# Reading a Binder's Interface, One Replacement at a Time

The target is a bacterial zinc-dependent peptidase. The surface that the binder covers is a broad groove, lined with acidic side chains, a few basic ones, and patches of aromatic and aliphatic residues. The binder is a small helical protein of 84 residues. Both the structures and the binding outcomes described here come from a structure prediction model; none is measured in a laboratory.

Target sequence: MNWFRRWRRTRILARHNIAQAAFDATVAALPILHGLTPEDLHRLREQASLLIHRKAFSAAGGAEVDEAMQRVIAVQACLLTLNLDEDSYDGWSEIILYPEEFLREREEMDEAGVVHHTRDILAGESWHGGPLVLSLADVEASGQADGFNVVLHEFAHKLDMLNGDANGYPPLHRGMDAATWARDFGTAYEDLCARVDAGEDTPIDPYATHDPGEFFAVLTEAFFEIPHVVHAEYPAVYAQLRLFYRQHPLARLEAAHA

Starting binder sequence: MSEELERIAKELRKALKEDYKRFYKAAFKFAKFVERNKKDFELSREAFRLYLEFLEAATPEKKRFLRRIERHFRETLYFLERLR

Structure prediction before any mutation:
Amino acid sequence: MNWFRRWRRTRILARHNIAQAAFDATVAALPILHGLTPEDLHRLREQASLLIHRKAFSAAGGAEVDEAMQRVIAVQACLLTLNLDEDSYDGWSEIILYPEEFLREREEMDEAGVVHHTRDILAGESWHGGPLVLSLADVEASGQADGFNVVLHEFAHKLDMLNGDANGYPPLHRGMDAATWARDFGTAYEDLCARVDAGEDTPIDPYATHDPGEFFAVLTEAFFEIPHVVHAEYPAVYAQLRLFYRQHPLARLEAAHA
Amino acid sequence: MSEELERIAKELRKALKEDYKRFYKAAFKFAKFVERNKKDFELSREAFRLYLEFLEAATPEKKRFLRRIERHFRETLYFLERLR
């Protein structure tokens, strides 16, 4: 069993590994990845290569997603799982990319027959754990260490859903305390909600107050994009995210800028 | 179009021309409405048309916030992607 998975992994990487030069260029273009050790970069490249092999990327209108875009998505998604289980993204298989122009053109089509079939699908449970959908423009804006990252956001939801729902309670590691997680995240969530309701400017994106699942996803974005803000605003949340992701991006990015 | 959606849309159209703080309050009401009504396909489709209007009219900073709402239209987006 374990030897078969290791053999299959090696076979995939022998044939489908991201070329080193392409990987290095991708990492160089994404400030949130700076400061990773050579060992971490080696693991990141392997994990990203496996993700690209295991997921079906499609663009709207049947257009193909180019390899550079796949690399940009995969290395960021695998930053989340760098120190987690390699099967953390199992159970779903499709990543859909689309431009805004395509959506406008399609919305103008009005086909009543298709509406009936779509209603049956949308009302059913077939969408639970469904495809991951990304805007091309938002992917291009991600990873610049400015607080916005649609890739981290959507893949964080996939981690959160491993316990059944995207509710801000991903499956915690052995040795983590669920009550401490619930208190630290719950206190920070209520505090942010109160500040936003009062009209305060918050360096954490106020979209985090939409619900606890979105709070986890936005805080994951901020943890990797602007970790100093999370540490300053909600140090208990930073500590829980450090335990969960088994990473310390504040220290990494500070060292990279030194 | 429902009275609530009409009122929310009116507020957001106005807020698109205001500071970011007032904008995101109106956009947040719209996001909550969309999430609560996501199983009503006709209402979600009407809201999606308004979302496209708001996205087109928004400045770059406001567009970033509006794009977070896009995830609440996943079922509508899936339908539109399959209309080939």

In the starting model, three of the binder's helices meet the target. Helix 2 lies near the target's Gly199, Pro206 and His210, helix 3 near Leu103, Glu107 and Asp110, and helix 4 runs across the middle, from Asp205 and Tyr207 to Tyr98. Each mutant below is built on the best design so far, and its replacements are carried forward only if it becomes the new best.

## 1. Arginine 68 to methionine

Q: Is arginine 68 to methionine, in the binder's helix 4, a good idea or a bad idea for binding?

A: A bad idea; predicted binding drops sharply, and the starting design stays the best. Arg68 forms salt bridges with the target's Asp205 and Glu221, hydrogen-bonds to His153, and lies against Phe148 and Tyr207. With Met68 the model settles on no reliable placement, so no new contacts can be read. A likely reason is that methionine has no charge to offer two acids.

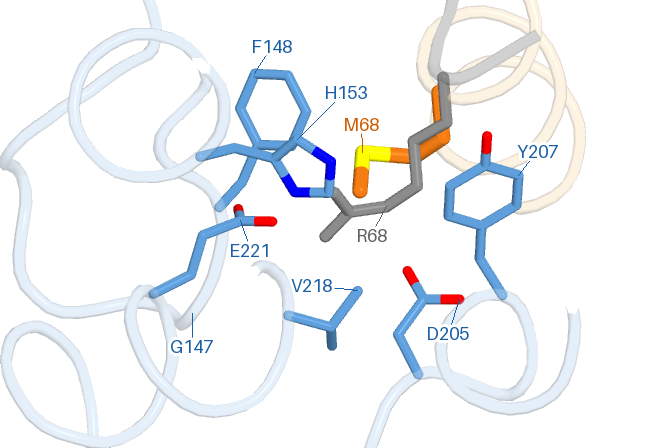
Arginine 68 to methionine, with the old side chain in gray, the new one in orange and target residues in blue, including His153, Asp205, Tyr207 and Glu221. Only one of the repeated predictions is pictured each time, with dashes for its possible hydrogen bonds; the discussion ignores those that don't recur across predictions.

## 2. Histidine 72 to phenylalanine, glutamate 75 to proline

Q: Does replacing histidine 72 with phenylalanine and glutamate 75 with proline, both in helix 4, hurt the binder's binding?

A: No, it helps, by prediction, and this mutant becomes the best design so far. His72 hydrogen-bonds to the target's Tyr207; Phe72 instead lies against His210. Glu75 touches Trp127, and Pro75 keeps that contact while adding Leu122. Both new side chains are nonpolar and meet ring or aliphatic surface, which may be why they suit this stretch. The two arrive together, so neither earns the credit alone.

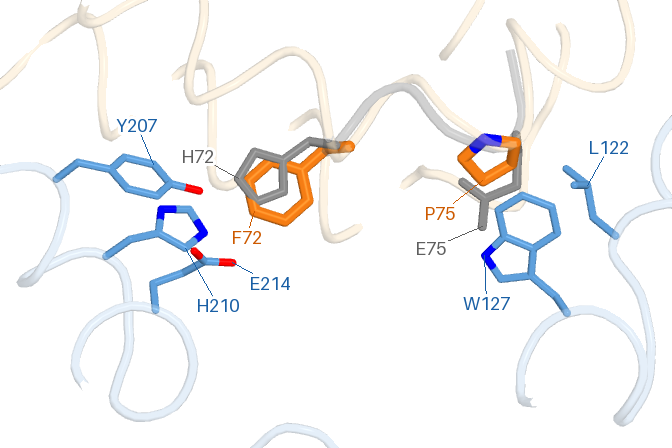
Histidine 72 to phenylalanine and glutamate 75 to proline, near the target's Leu122, Trp127, Tyr207 and His210.

## 3. Phenylalanine 72 to glutamine, phenylalanine 79 to leucine

Q: Would phenylalanine 72 to glutamine, together with phenylalanine 79 to leucine, tighten or loosen the grip on the target?

A: Loosen it, the model predicts, so both phenylalanines stay. Gln72 trades packing against the target's His210 for a hydrogen bond to it. Leu79 still meets Thr118 and Ile121, as Phe79 does. Both replacements give up an aromatic ring, a plausible cost, but the pair cannot be separated.

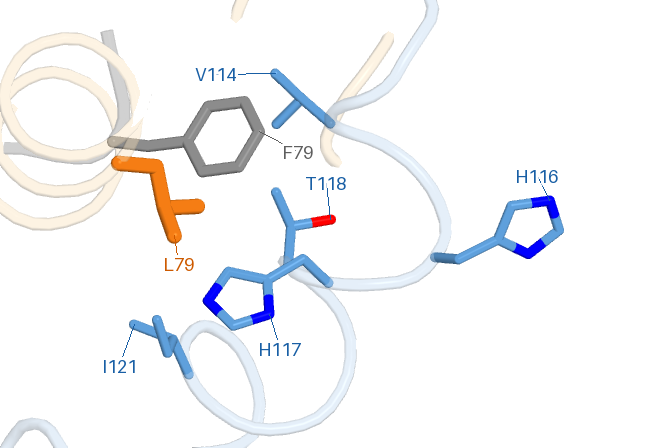
Phenylalanine 79 to leucine, near the target's His117, Thr118 and Ile121.

## 4. Glutamate 70 to arginine, glutamate 81 to isoleucine

Q: Would you keep or drop the mutant with glutamate 70 to arginine and glutamate 81 to isoleucine, both in helix 4?

A: Keep it; binding is predicted to improve, and this is the new best. Glu70 hydrogen-bonds to the target's Tyr98 but sits close to Asp138, acid beside acid. Arg70 keeps the bond to Tyr98 and gains salt bridges with Glu100 and Asp138. Glu81 touches only Ala60, while Ile81 also reaches Ile96 and Phe102. The likely logic is charge matched to charge and oil to oil, though the shares of the two replacements are unknown.

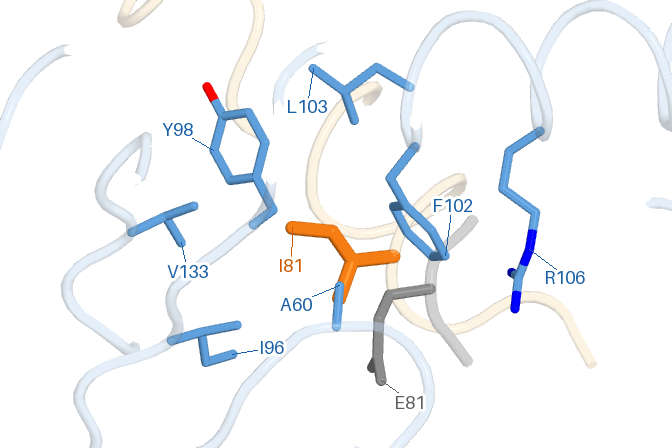
Glutamate 81 to isoleucine, near the target's Ala60, Ile96 and Phe102.

## 5. Phenylalanine 28 to asparagine

Q: Is phenylalanine 28 to asparagine, in helix 2, a good or a bad idea?

A: A bad one; predicted binding falls a long way, and Phe28 stays. Phe28 nestles against the target's Pro206, Tyr207 and His210. Asn28 keeps only a faint contact with His210. A small polar side chain probably cannot replace the nonpolar cover that this corner receives.

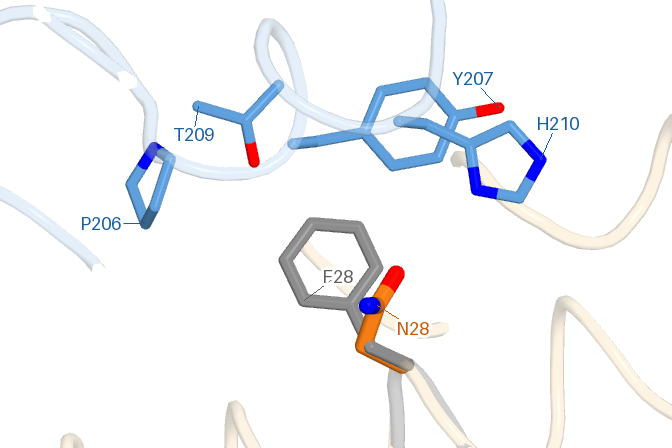
Phenylalanine 28 to asparagine, near the target's Pro206, Tyr207 and His210.

## 6. Lysine 32 to aspartate

Q: Does lysine 32 to aspartate, one turn further along helix 2, hurt the binder's binding?

A: No, predicted binding is essentially unchanged, and the best design so far keeps Lys32. Lys32 hydrogen-bonds to the backbone of the target's His210, and Asp32 also hydrogen-bonds to His210. Either charge can evidently find a polar partner there in the model, which may explain the even result.

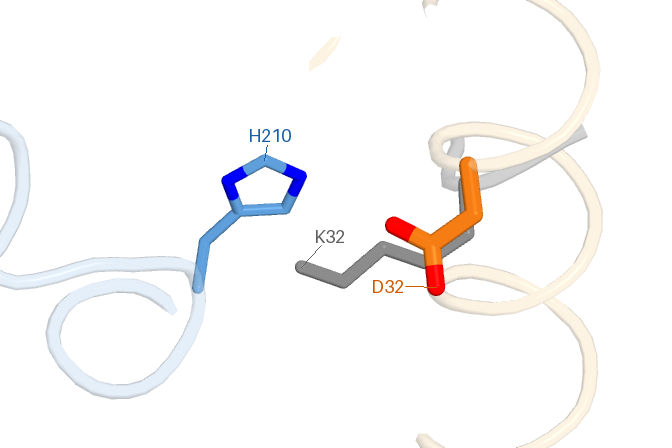
Lysine 32 to aspartate, beside the target's His210.

## 7. Phenylalanine 28 to leucine

Q: Would phenylalanine 28 to leucine tighten or loosen the grip on the target?

A: Tighten it, by prediction, and Leu28 is carried forward. Leu28 still lies against the target's Tyr207 and His210 but gives up Pro206. Like phenylalanine, and unlike asparagine, leucine is nonpolar, which fits its being accepted here. Why it should do better than the larger ring is not clear from the contacts.

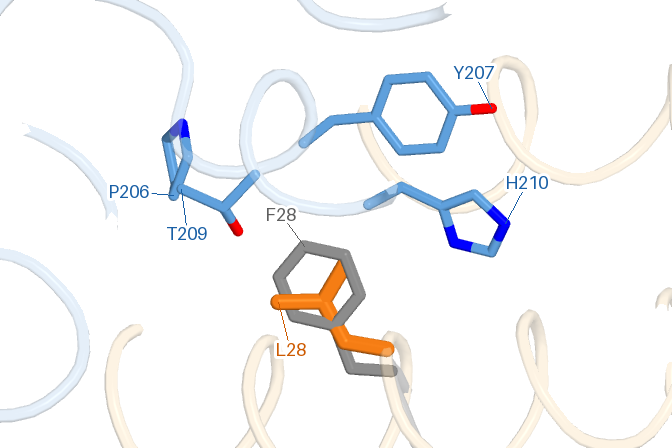
Phenylalanine 28 to leucine, near the target's Pro206, Tyr207 and His210.

## 8. Isoleucine 69 to valine

Q: Would you keep the isoleucine 69 to valine mutant, in helix 4, or drop it?

A: Keep it; predicted binding improves, giving a new best. Ile69 only grazes the target's Tyr207, whereas the slightly smaller Val69 rests firmly against it. Nearby, the binder's Tyr20 picks up a hydrogen bond to Asp205 and contact with Pro206, while Arg45 loses its salt bridge with Asp110. The better fit against Tyr207 is a reasonable, if modest, explanation.

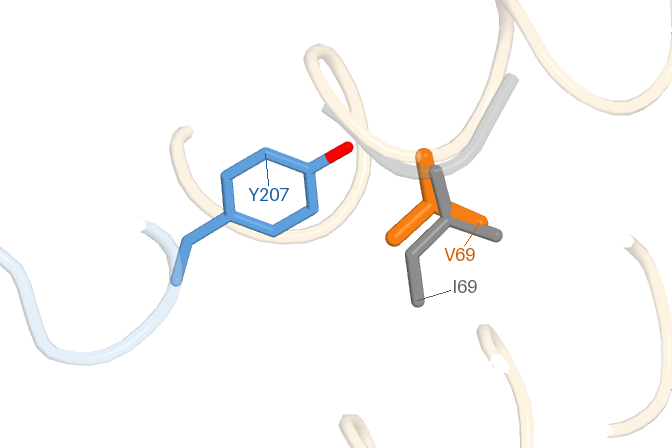
Isoleucine 69 to valine, beside the target's Tyr207.

## 9. Glutamate 56 to aspartate, arginine 71 to leucine

Q: Glutamate 56 to aspartate in helix 3, with arginine 71 to leucine in helix 4: good idea or bad idea?

A: A bad idea; binding is predicted to weaken, and neither replacement is kept. Asp56 gains a salt bridge with the target's Arg104, which Glu56 only brushes. Arg71, however, has salt bridges with Glu154 and Glu214 and a hydrogen bond to His157; Leu71 merely touches His153 and Glu154. Losing a positive charge between two acids probably outweighs the gain at 56, although the two are not tested apart.

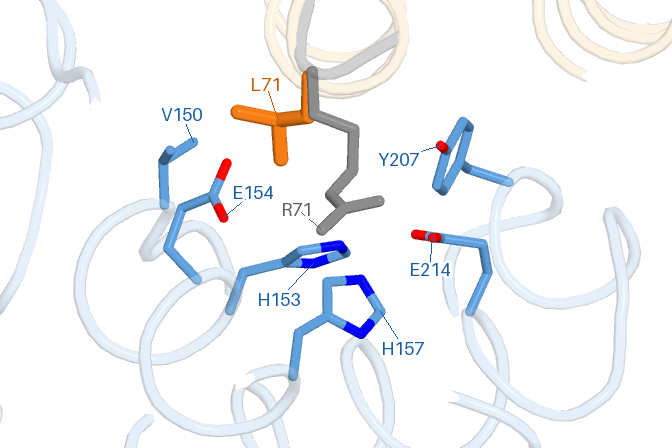
Arginine 71 to leucine, near the target's His153, Glu154, His157 and Glu214.

## 10. Lysine 21 to isoleucine, arginine 70 to histidine

Q: Does replacing lysine 21 with isoleucine in helix 2 and arginine 70 with histidine in helix 4 hurt binding?

A: Yes, severely, according to the prediction; Lys21 and Arg70 stay. Lys21 forms a salt bridge with the target's Asp201 and a hydrogen bond to the backbone of Gly199, while Ile21 only packs against both residues. His70 keeps the hydrogen bond to Tyr98 but loses the salt bridges with Glu100 and Asp138. Lost charge pairing is the likely theme, but the drop cannot be divided between the two positions.

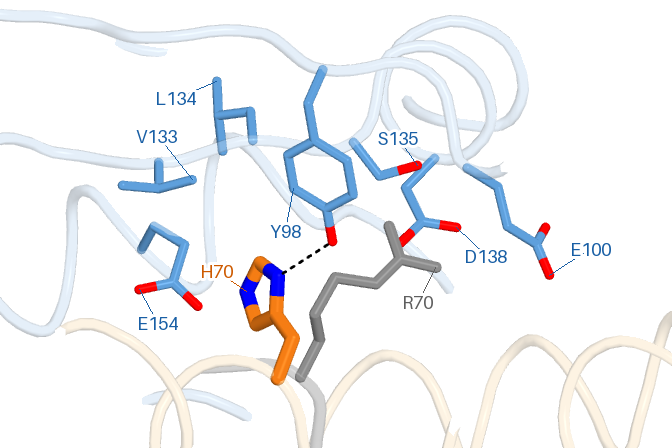
Arginine 70 to histidine, near the target's Tyr98, Glu100, Ser135 and Asp138.

## 11. Arginine 68 to asparagine

Q: Would arginine 68 to asparagine tighten or loosen the grip on the target?

A: Loosen it greatly, by prediction, so Arg68 remains. In the best design so far, Arg68 bridges to the target's Asp205 and Glu221 and hydrogen-bonds to the backbone of Gly147. Asn68 retains only contact with Tyr207. Asparagine is polar but uncharged and shorter, so polarity alone seems insufficient here.

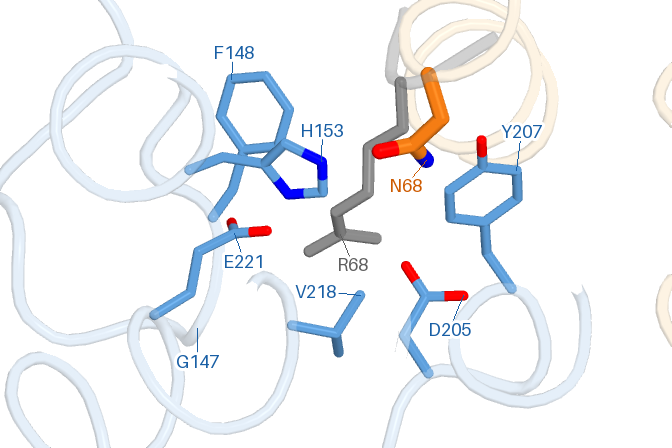
Arginine 68 to asparagine, near the target's Gly147, Asp205, Tyr207 and Glu221.

## 12. Arginine 68 to phenylalanine

Q: Would you keep the arginine 68 to phenylalanine mutant or drop it?

A: Drop it; predicted binding suffers badly, and Arg68 stays again. Phe68 leans on the target's Phe148 and Asp205, but both salt bridges are gone and the whole binder shifts in the model. A large ring supplies bulk without charge, which probably leaves the acids unanswered.

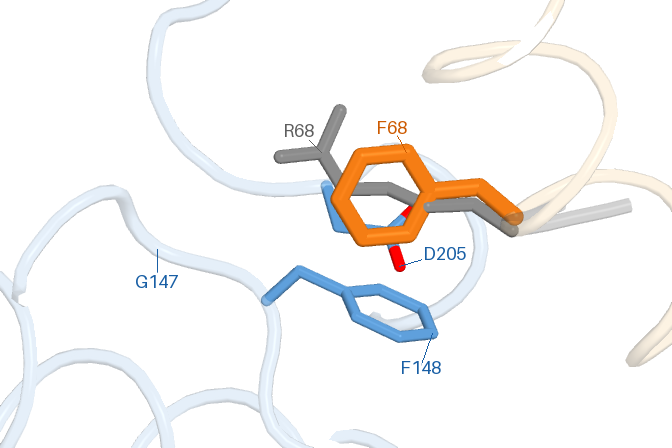
Arginine 68 to phenylalanine, with the old binder laid onto the new pose, near the target's Gly147, Phe148 and Asp205.

## 13. Arginine 74 to glycine

Q: Is arginine 74 to glycine, in helix 4, a good idea or a bad idea for binding?

A: A bad idea; a large loss is predicted, and Arg74 is retained. The contacts do not explain it: Arg74 sits near the target's Lys158, like charge beside like, and Gly74 has only a slight contact with Trp127. Glycine has no side chain and tends to loosen helices, so the harm may lie within the binder itself.

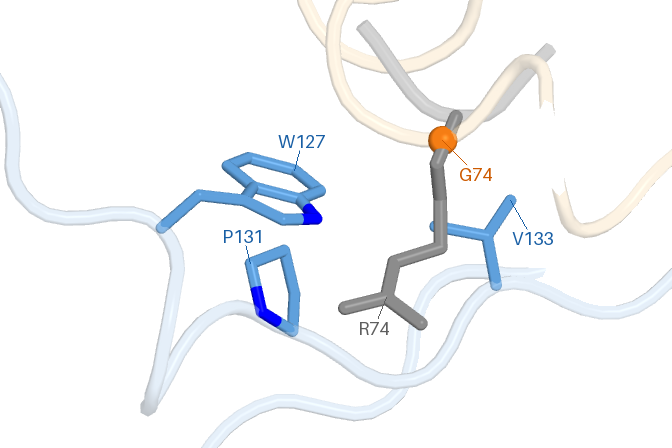
Arginine 74 to glycine, near the target's Trp127, Pro131 and Val133.

## 14. Arginine 84 to glutamate

Q: Does arginine 84 to glutamate, at the binder's very end, hurt its binding?

A: No, it leaves predicted binding about where it was, and the best design so far is unchanged. Arg84 skims the target's Arg106 and Met109. Glu84 forms a salt bridge with Arg106, lies against Phe102 and hydrogen-bonds to the backbone of Gly61. Those contacts look better on paper, yet bring no predicted gain, perhaps because a chain end is mobile.

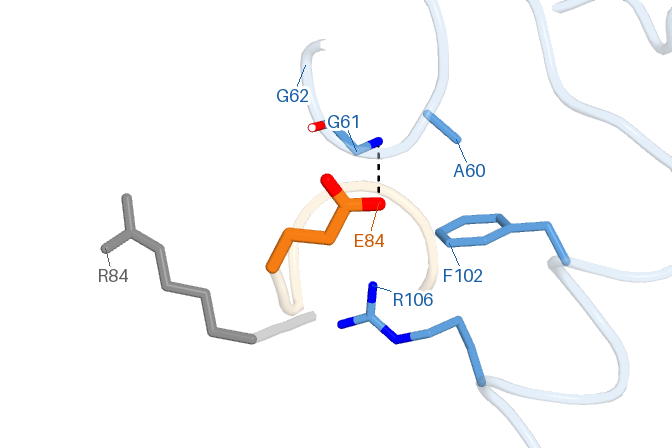
Arginine 84 to glutamate, near the target's Gly61, Phe102 and Arg106.

## 15. Lysine 21 to proline, leucine 77 to isoleucine, arginine 84 to glutamate

Q: Would lysine 21 to proline, leucine 77 to isoleucine and arginine 84 to glutamate together tighten or loosen the grip?

A: Tighten it, the model predicts, and all three are carried forward. Pro21 still packs against the target's Gly199 but gives up the salt bridge with Asp201. Ile77 keeps Leu103 and exchanges Val133 for Tyr98, one nonpolar side chain standing in for another. Glu84 makes only light contact this time. Since it is neutral alone, the gain probably involves positions 21 and 77, in unknown shares.

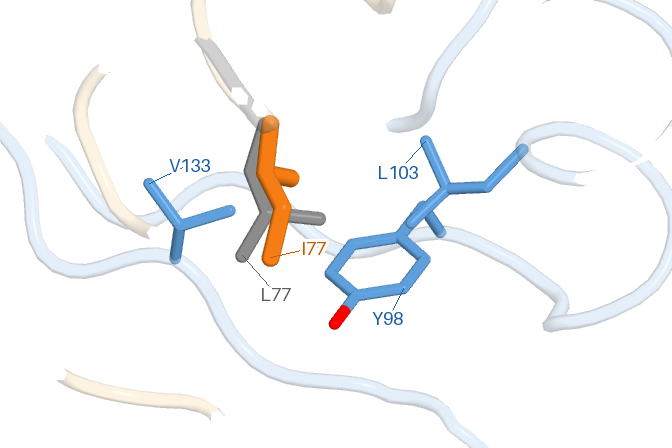
Leucine 77 to isoleucine, near the target's Tyr98, Leu103 and Val133.

## 16. Phenylalanine 41 to tryptophan, phenylalanine 65 to valine

Q: Would you keep or drop the mutant with phenylalanine 41 to tryptophan in helix 3 and phenylalanine 65 to valine in helix 4?

A: Drop it; binding is predicted to suffer heavily. Trp41 keeps the target's Leu122 but loses Arg119. Phe65 covers Pro206 and Tyr207, while Val65 holds no steady contact. The smaller side chain probably leaves that surface exposed, though the blame cannot be assigned to one replacement.

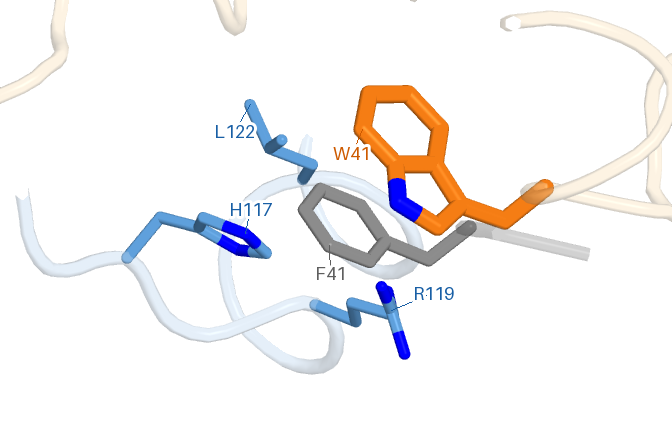
Phenylalanine 41 to tryptophan, near the target's His117, Arg119 and Leu122.

## The final design

The best design overall is mutant 15, predicted to bind far better than the starting design.

Final binder sequence: MSEELERIAKELRKALKEDYPRFYKAALKFAKFVERNKKDFELSREAFRLYLEFLEAATPEKKRFLRRVRRFFRPTIYFLIRLE

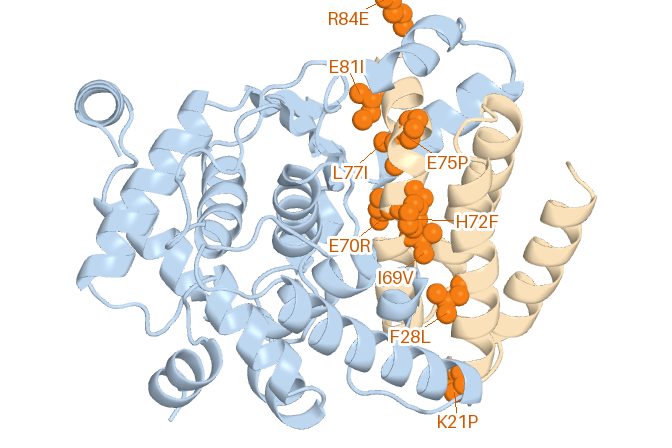
The whole final complex, with the target in pale blue, the binder in pale orange, and the side chains that differ from the start as orange spheres.

## What this target wants from a binder

The predictions favor a helix 4 that brings positive charge to the target's acids. Position 68 is the clearest case: arginine answers Asp205 and Glu221, and methionine, asparagine and phenylalanine all fare far worse. Arginine also looks right at 70, facing Glu100 and Asp138, and at 71, facing Glu154 and Glu214, but those positions are tested only alongside others.

Around Pro206, Tyr207 and His210, the predictions favor nonpolar cover: leucine over phenylalanine at 28, with asparagine far behind, and valine over isoleucine at 69. Phenylalanine at 72 and 65, and isoleucine at 81 against Ala60 and Ile96, fit the same pattern, with less certainty because their replacements come in company.

Positions 32 and 84 tolerate a reversal of charge. Position 21 can apparently lose its lysine, since proline appears in a better design, but isoleucine appears in a much worse one. What to avoid is uncharged side chains at 68, a polar one at 28, and glycine at 74, where the reason remains open.